A nanobody against the C2 domain of mouse PI3K-C2γ

Target, the C2 PI3K-type domain of mouse phosphatidylinositol 3-kinase C2 domain-containing subunit gamma: LQSHLSFTVCSLHNVPETWAHSYKAFSFSCWLTYAGKKLCQVKSCRPLPVTKSFSLLVNWNEIINFPLEIKSLPRESMLVIKLFGIDSATHSTNLLAWTCLPLFPRQESVLGSRLFSVTLQSEPPIEMIAPGVWDGSQPSPLTLQIDFP

Starting binder, a 119-residue nanobody: EVQLVESGGGLVKPGGSLRLSCAASGFTLGDYNMAWFRQAPGKEREFVSKIWSFGDTVYADSVKGRFTISRDNAKNSLYLQMNSLRAEDTAVYYCAREEIEDRTGYTIWGQGTLVTVSS

Predicted complex (target, then binder):
Amino acid sequence: LQSHLSFTVCSLHNVPETWAHSYKAFSFSCWLTYAGKKLCQVKSCRPLPVTKSFSLLVNWNEIINFPLEIKSLPRESMLVIKLFGIDSATHSTNLLAWTCLPLFPRQESVLGSRLFSVTLQSEPPIEMIAPGVWDGSQPSPLTLQIDFP
Amino acid sequence: EVQLVESGGGLVKPGGSLRLSCAASGFTLGDYNMAWFRQAPGKEREFVSKIWSFGDTVYADSVKGRFTISRDNAKNSLYLQMNSLRAEDTAVYYCAREEIEDRTGYTIWGQGTLVTVSS
Repeated sequence: LQSHLSFTVCSLHNVPETWAHSYKAFSFSCWLTYAGKKLCQVKSCRPLPVTKSFSLLVNWNEIINFPLEIKSLPRESMLVIKLFGIDSATHSTNLLAWTCLPLFPRQESVLGSRLFSVTLQSEPPIEMIAPGVWDGSQPSPLTLQIDFP
Repeated sequence: EVQLVESGGGLVKPGGSLRLSCAASGFTLGDYNMAWFRQAPGKEREFVSKIWSFGDTVYADSVKGRFTISRDNAKNSLYLQMNSLRAEDTAVYYCAREEIEDRTGYTIWGQGTLVTVSS
């Protein structure tokens, strides 16, 4: 039973084709926030390229460890995750999408949720359909899968 | 307060070497992507080299094979080893932290250290 917050950011699904052409690799950063203030230093991952399966995806399987005891976290704590694309020519890291995920929704907890899925927000917004449903006219949602052990 | 402070610049003859240092305070340097830029007189600031938080590196074509970026997380410091210096390397060199939180680009910069390569 872990006393500190740890989780795995597994994979990003339904990457738009335009991003796959524009960026050679994708990374994320994440941190915890409460009342607009960071609770810890940001954590980030190694950038990885998209791969092709039934859709474009990135498989990080990155274990994120924060030096924060779970019992000490405020109930209103949010996990912020930001997705970046890496421009091959300029080597700049461009913000593409994000989410702010409550750790304790409705007095419960995301902890223990295996294969937790969250749709990322982007600018401009990517139109979405429900996961696992494809009608041929709309892109599937940009989705991040997380394992909260 | 977040700060970057460069040092190690100076006058050196062509073919010579210098090692620049960038001391970081107020944050853990190894958690961020860090870069060196330079600005020659009358020119725009240009990218030199970048080290990612996970340790991979990249270099501008003009410095590949001659410059090496590195860091020492125990000293919270970034370095640029410059070998085989040329007159066109003359510039003010800046270290910078790439923003990976609420913004993109580089928002934290040092004050710069001057490198002059001349006979």

The site spans several target strands and loops. The binder's CDR2 lies against Cys45, Arg46, Pro47, Ile86, His91 and Thr93, while CDR3 reaches from Trp31, Lys38 and Val42 across Lys82 to the strand carrying Thr93 through Leu95. Residues are numbered sequentially along each chain, not by an antibody scheme.

All structures and effects on binding described here are computed, not measured. Each round modifies the best design so far, called the template, and is compared with it.

Round 1. R103G removes a CDR3 arginine that has no stable contact with the target. The substitution is predicted to be neutral, and the template stays. Gly103 only grazes the target's Phe84, Thr93 and Leu95, and the long side chain appears dispensable.

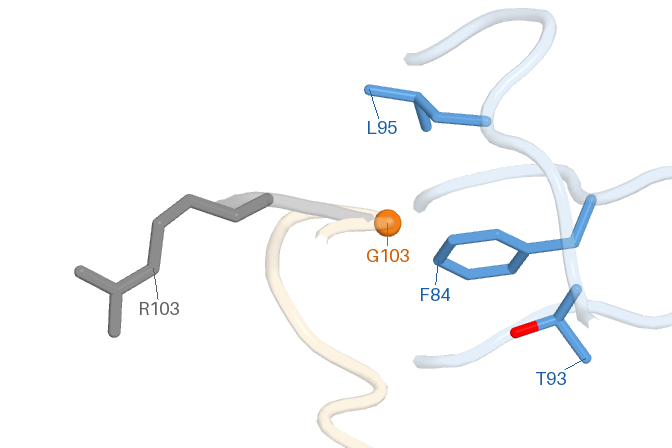
R103G beside target Phe84, Thr93 and Leu95, with the old side chain gray, the new one orange and target residues blue. Dashes in these pictures mark polar contacts in a single prediction; a bond that most other predictions lack is treated as absent in the text.

Round 2. F54I replaces the CDR2 phenylalanine that rests against the target's Cys45, Arg46 and Pro47. Predicted affinity decreases, so Phe54 stays. The variant cannot be placed reliably on the target, but a branched aliphatic group may cover this loop less well than a flat ring.

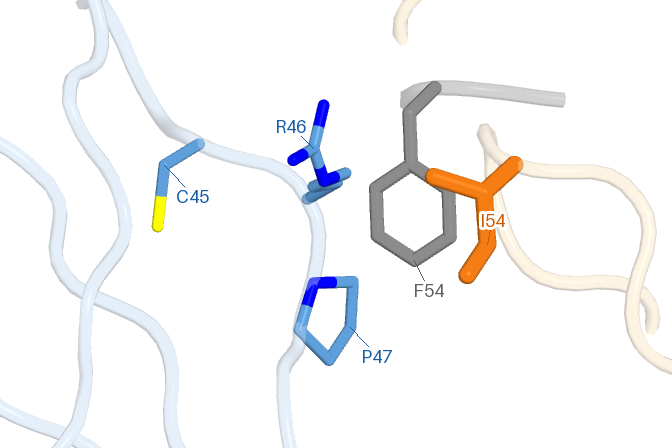
F54I with target Cys45, Arg46 and Pro47.

Round 3. F54W offers the same three target residues a larger aromatic ring. This is predicted to be probably deleterious and is not kept. No dependable model of the complex emerges. Aromatic character alone may be insufficient, with the indole perhaps too large for the space.

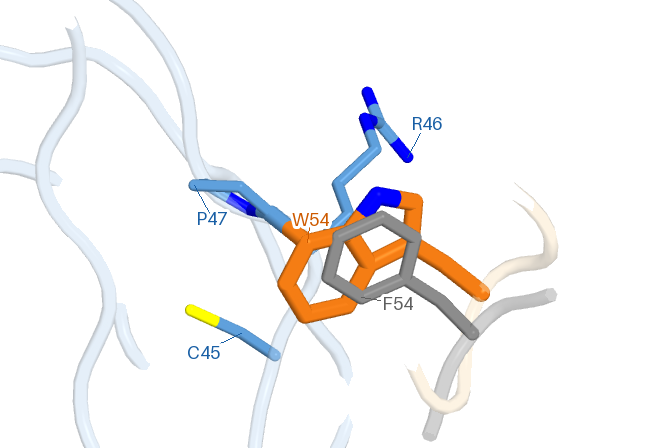
F54W with target Cys45, Arg46 and Pro47.

Round 4. F54A cuts the side chain lying on that loop down to a methyl group. The change is expected to reduce affinity and is dropped. The binding geometry is again uncertain, but together the three replacements suggest that this patch suits phenylalanine's particular size and shape.

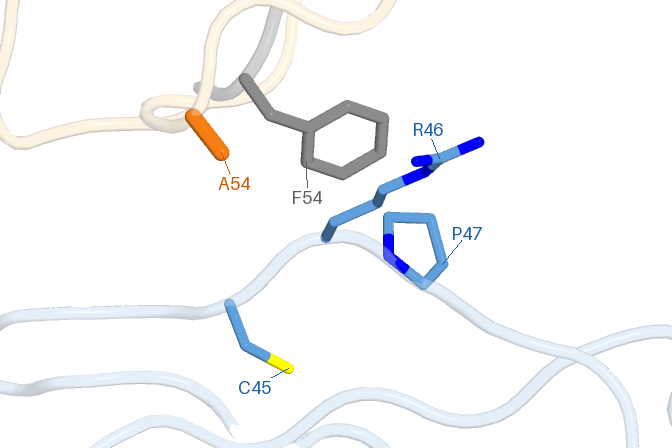
F54A with target Cys45, Arg46 and Pro47.

Round 5. R103G and T104S are made together in CDR3, where Arg103 has no lasting partner and Thr104 lies against the target's Asn94 and Leu95. The pair is predicted to be beneficial and enters the template. Gly103 brushes target Phe84 and Leu95, while Ser104 makes no consistent contact. Since R103G alone was neutral, the gain seems to need Ser104, by itself or with the glycine. The contacts do not explain it.

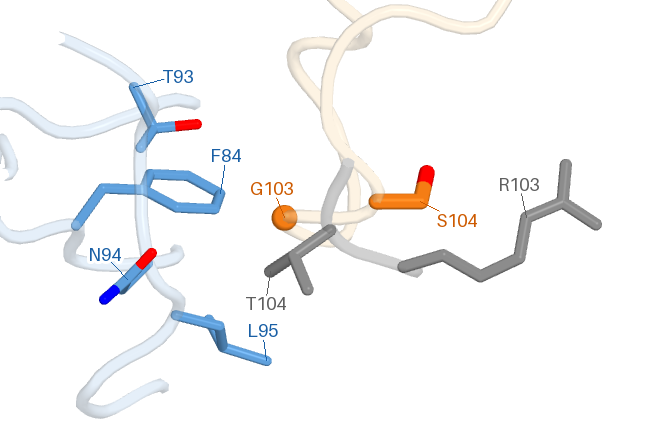
R103G and T104S with target Phe84, Thr93, Asn94 and Leu95.

Round 6. Y32Q replaces the CDR1 tyrosine that hydrogen-bonds to the target's Gln41. Predicted affinity is essentially unchanged, and Tyr32 is retained. Gln32 finds no stable partner, and binder Ile100 loses its backbone hydrogen bond to target Ser29, while binder Tyr106 gains packing on target Ser92. Either the lost bonds contribute little or the new packing offsets them.

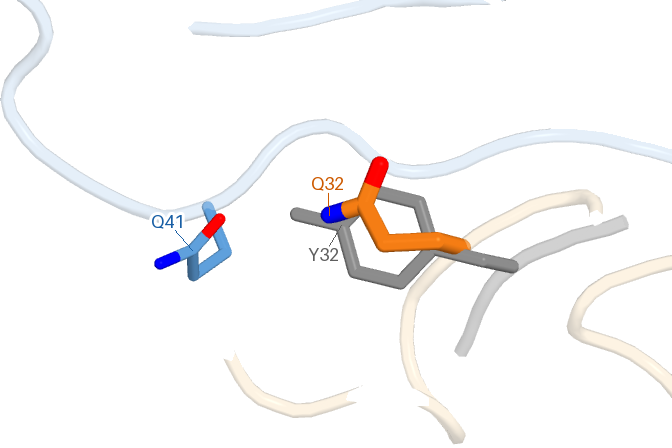
Y32Q with target Gln41.

Round 7. D102T removes a negative charge from CDR3. Asp102 forms a salt bridge with the target's Lys82 in the starting design, but in the current template it only skims Leu95. The substitution is expected to enhance affinity and is carried forward. Thr102 lightly touches target Phe84 and Leu95. Elsewhere, the binder's framework residues Phe37 and Phe47 now meet target Thr90, and its Glu98 meets Ser92. An uncharged side chain may sit more comfortably beside the hydrophobic pair, letting the wider interface settle.

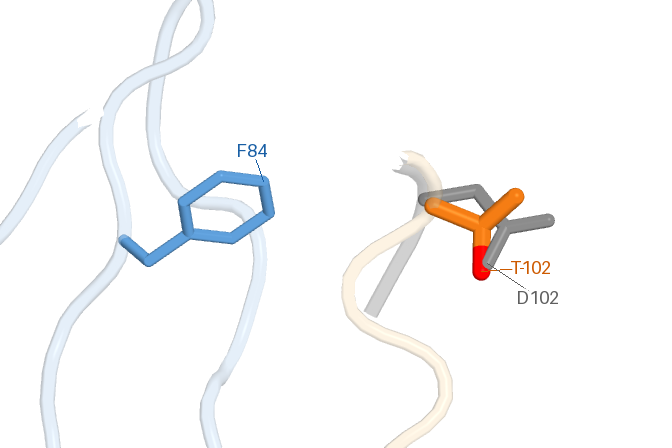
D102T with target Phe84.

Round 8. S53G strips the side chain from a CDR2 serine with no persistent target contact. Predicted affinity decreases, and the template is unchanged. Gly53 also lacks a partner. Although binder Phe54 gains contact with target Ser44, the framework packing on Thr90 and the bond from binder Ile100 to Ser29 disappear. Glycine may loosen CDR2 enough to shift how the nanobody sits.

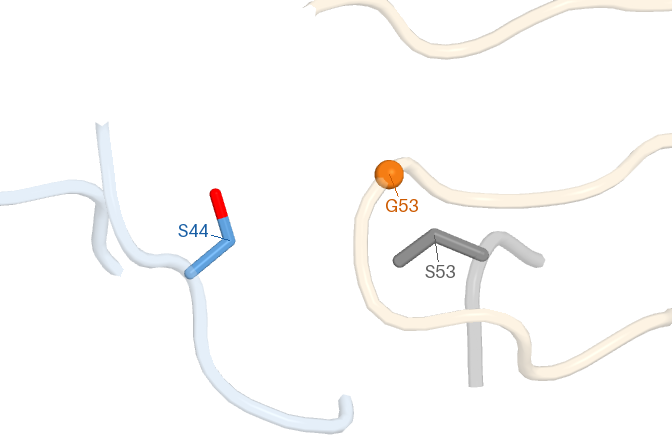
S53G with target Ser44.

Round 9. G105H adds a bulky ring at a CDR3 glycine in marginal contact with the target's Ser92 and Thr93. It is predicted to be strongly deleterious, so Gly105 remains. There is no trustworthy bound model to inspect. The loop may pass too near the target strand to admit histidine, or may need backbone angles that favor glycine.

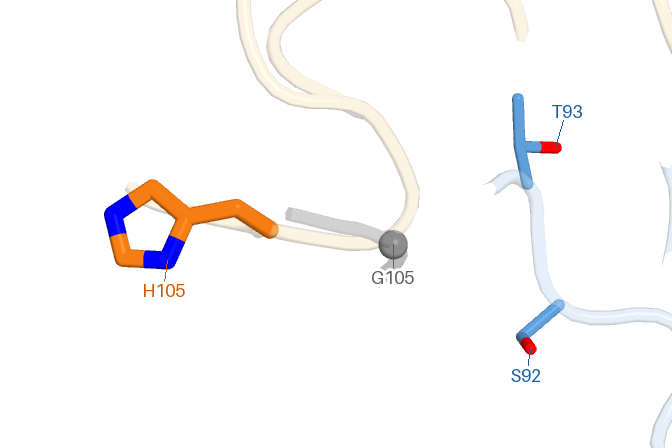
G105H with target Ser92 and Thr93.

Round 10. G103Y puts an aromatic side chain on the CDR3 glycine that grazes the target's Phe84, Thr93, Asn94 and Leu95. Predicted affinity decreases sharply, and the variant is discarded. Its placement on the target is unresolved. Arginine was tolerated here in the starting design, so size alone is an incomplete explanation. The rigid ring may fit poorly, or the altered loop may now leave less room.

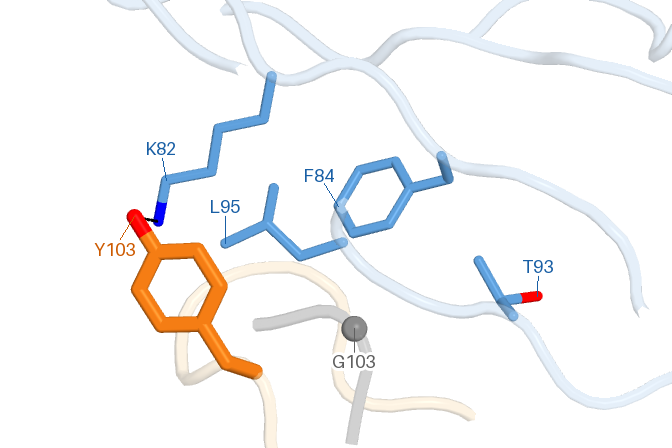
G103Y with target Lys82, Phe84, Thr93 and Leu95.

Round 11. E101M replaces a CDR3 glutamate that lies against the target's Trp31, Lys38 and Val42, forms a salt bridge with Lys38, and hydrogen-bonds through its backbone to Lys82. This is expected to reduce affinity, and Glu101 stays. Methionine preserves the backbone bond and the contacts with Trp31 and Val42, but loses Lys38. Framework packing on target Thr90 also goes, as does the contact of binder Trp52 with Pro47. The charge pair probably supplies something that hydrophobic packing cannot.

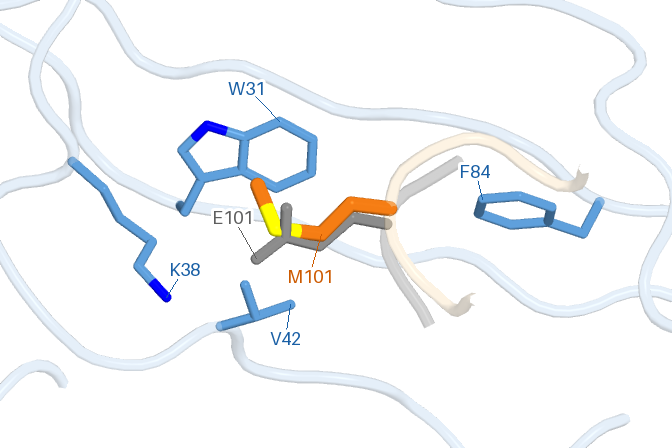
E101M with target Trp31, Lys38, Val42 and Phe84.

Round 12. S53D introduces a carboxylate at the CDR2 serine, which still has no regular partner on the target. Predicted affinity increases, and Asp53 joins the template. It hydrogen-bonds to target Ser44, which the binder's Phe54 now also contacts. Aspartate reaches farther than serine and is a good acceptor, which plausibly lets it anchor this part of the loop.

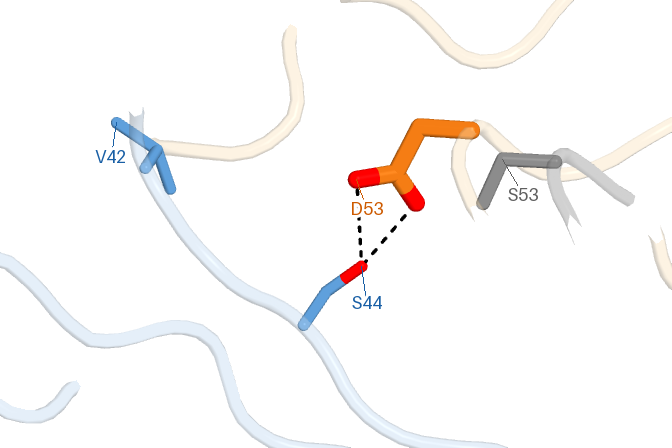
S53D with target Val42 and Ser44.

Round 13. D56E lengthens the CDR2 acid that forms a salt bridge with the target's Arg46. The substitution is predicted to be slightly beneficial and is adopted. Glu56 keeps the bridge and also rests against the arginine, so the extra methylene probably adds a little packing.

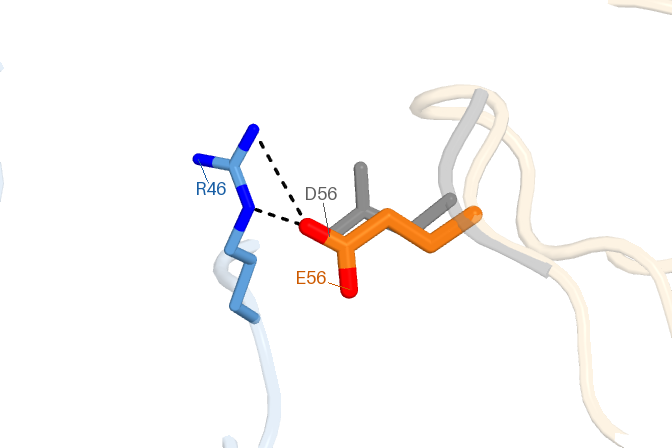
D56E with target Arg46.

Round 14. E99D shortens a CDR3 acid that only just reaches the target's Thr93. It is expected to enhance affinity and becomes part of the template. Asp99 itself remains marginal, and binder Asp31 loses its packing on target Gln41. However, backbone-to-backbone hydrogen bonds now link binder Gly103 to target Leu95 and binder Gly105 to target Thr93. The shorter side chain likely acts indirectly, favoring a loop shape that pairs with the target strand.

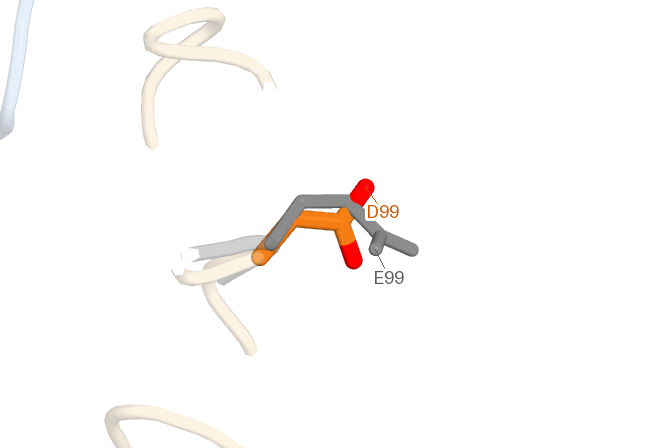
E99D, with no target residue near enough to be drawn.

Round 15. D31S and E56D are combined. Asp31 in CDR1 brushes the target's Gln41, while Glu56 packs and pairs its charge with Arg46. The combination is predicted to be neutral, so the template stands. Ser31 and Asp56 make the same contacts as their predecessors. Binder Lys50 and Phe54 gain packing on target His91 and Pro47, respectively, while binder Trp52 loses Ile86 and Thr93. These shifts may cancel, and the effects of the two substitutions cannot be separated.

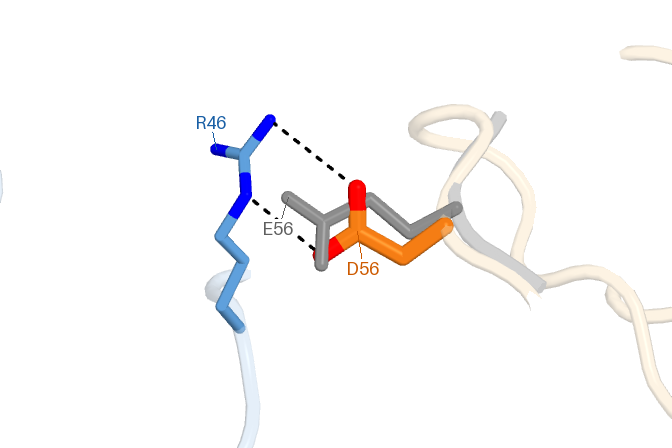
E56D with target Arg46.

The best design comes from round 14 and carries S53D, D56E, E99D, D102T, R103G and T104S. Its interface is modelled with confidence, and its predicted binding is far better than that of the starting nanobody.

Final sequence: EVQLVESGGGLVKPGGSLRLSCAASGFTLGDYNMAWFRQAPGKEREFVSKIWDFGETVYADSVKGRFTISRDNAKNSLYLQMNSLRAEDTAVYYCAREDIETGSGYTIWGQGTLVTVSS

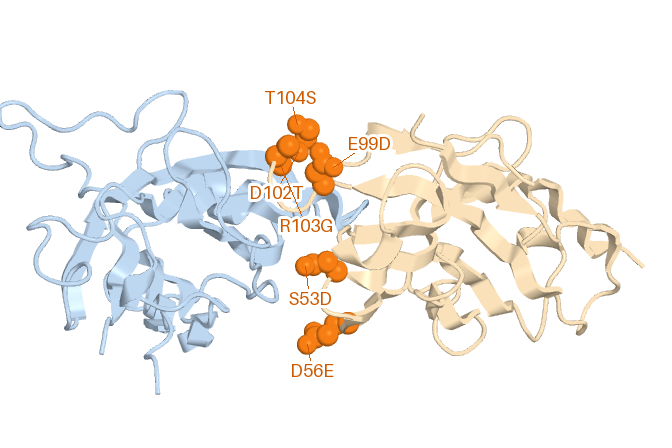
The final complex, with the target pale blue, the binder pale orange and side chains that differ from the start as orange spheres.

Against this target, the predictions favor a CDR2 with phenylalanine at 54 on the target's Cys45 and Arg46, aspartate at 53 bonding to Ser44, and an acid at 56 for Arg46, with at most a slight preference for glutamate. In CDR3 they favor glutamate at 101 for the target's Lys38, along with compact residues (Asp99, Thr102, Gly103, Ser104 and Gly105) in a loop whose backbone pairs with Thr93 and Leu95.

Other binder positions support the modelled interface but were never varied. The aromatic Phe37, Phe47 and Tyr106 gather around target Thr90, Lys50 and Val58 meet His91, Trp52 covers Pro47 and Ile86, Glu98 bonds to Thr93, and Ile100 lies on Val42. The predictions argue against rings at binder positions 103 and 105, glycine at 53, losing the charge at 101, and exchanging Phe54 for an aliphatic residue or, probably, tryptophan.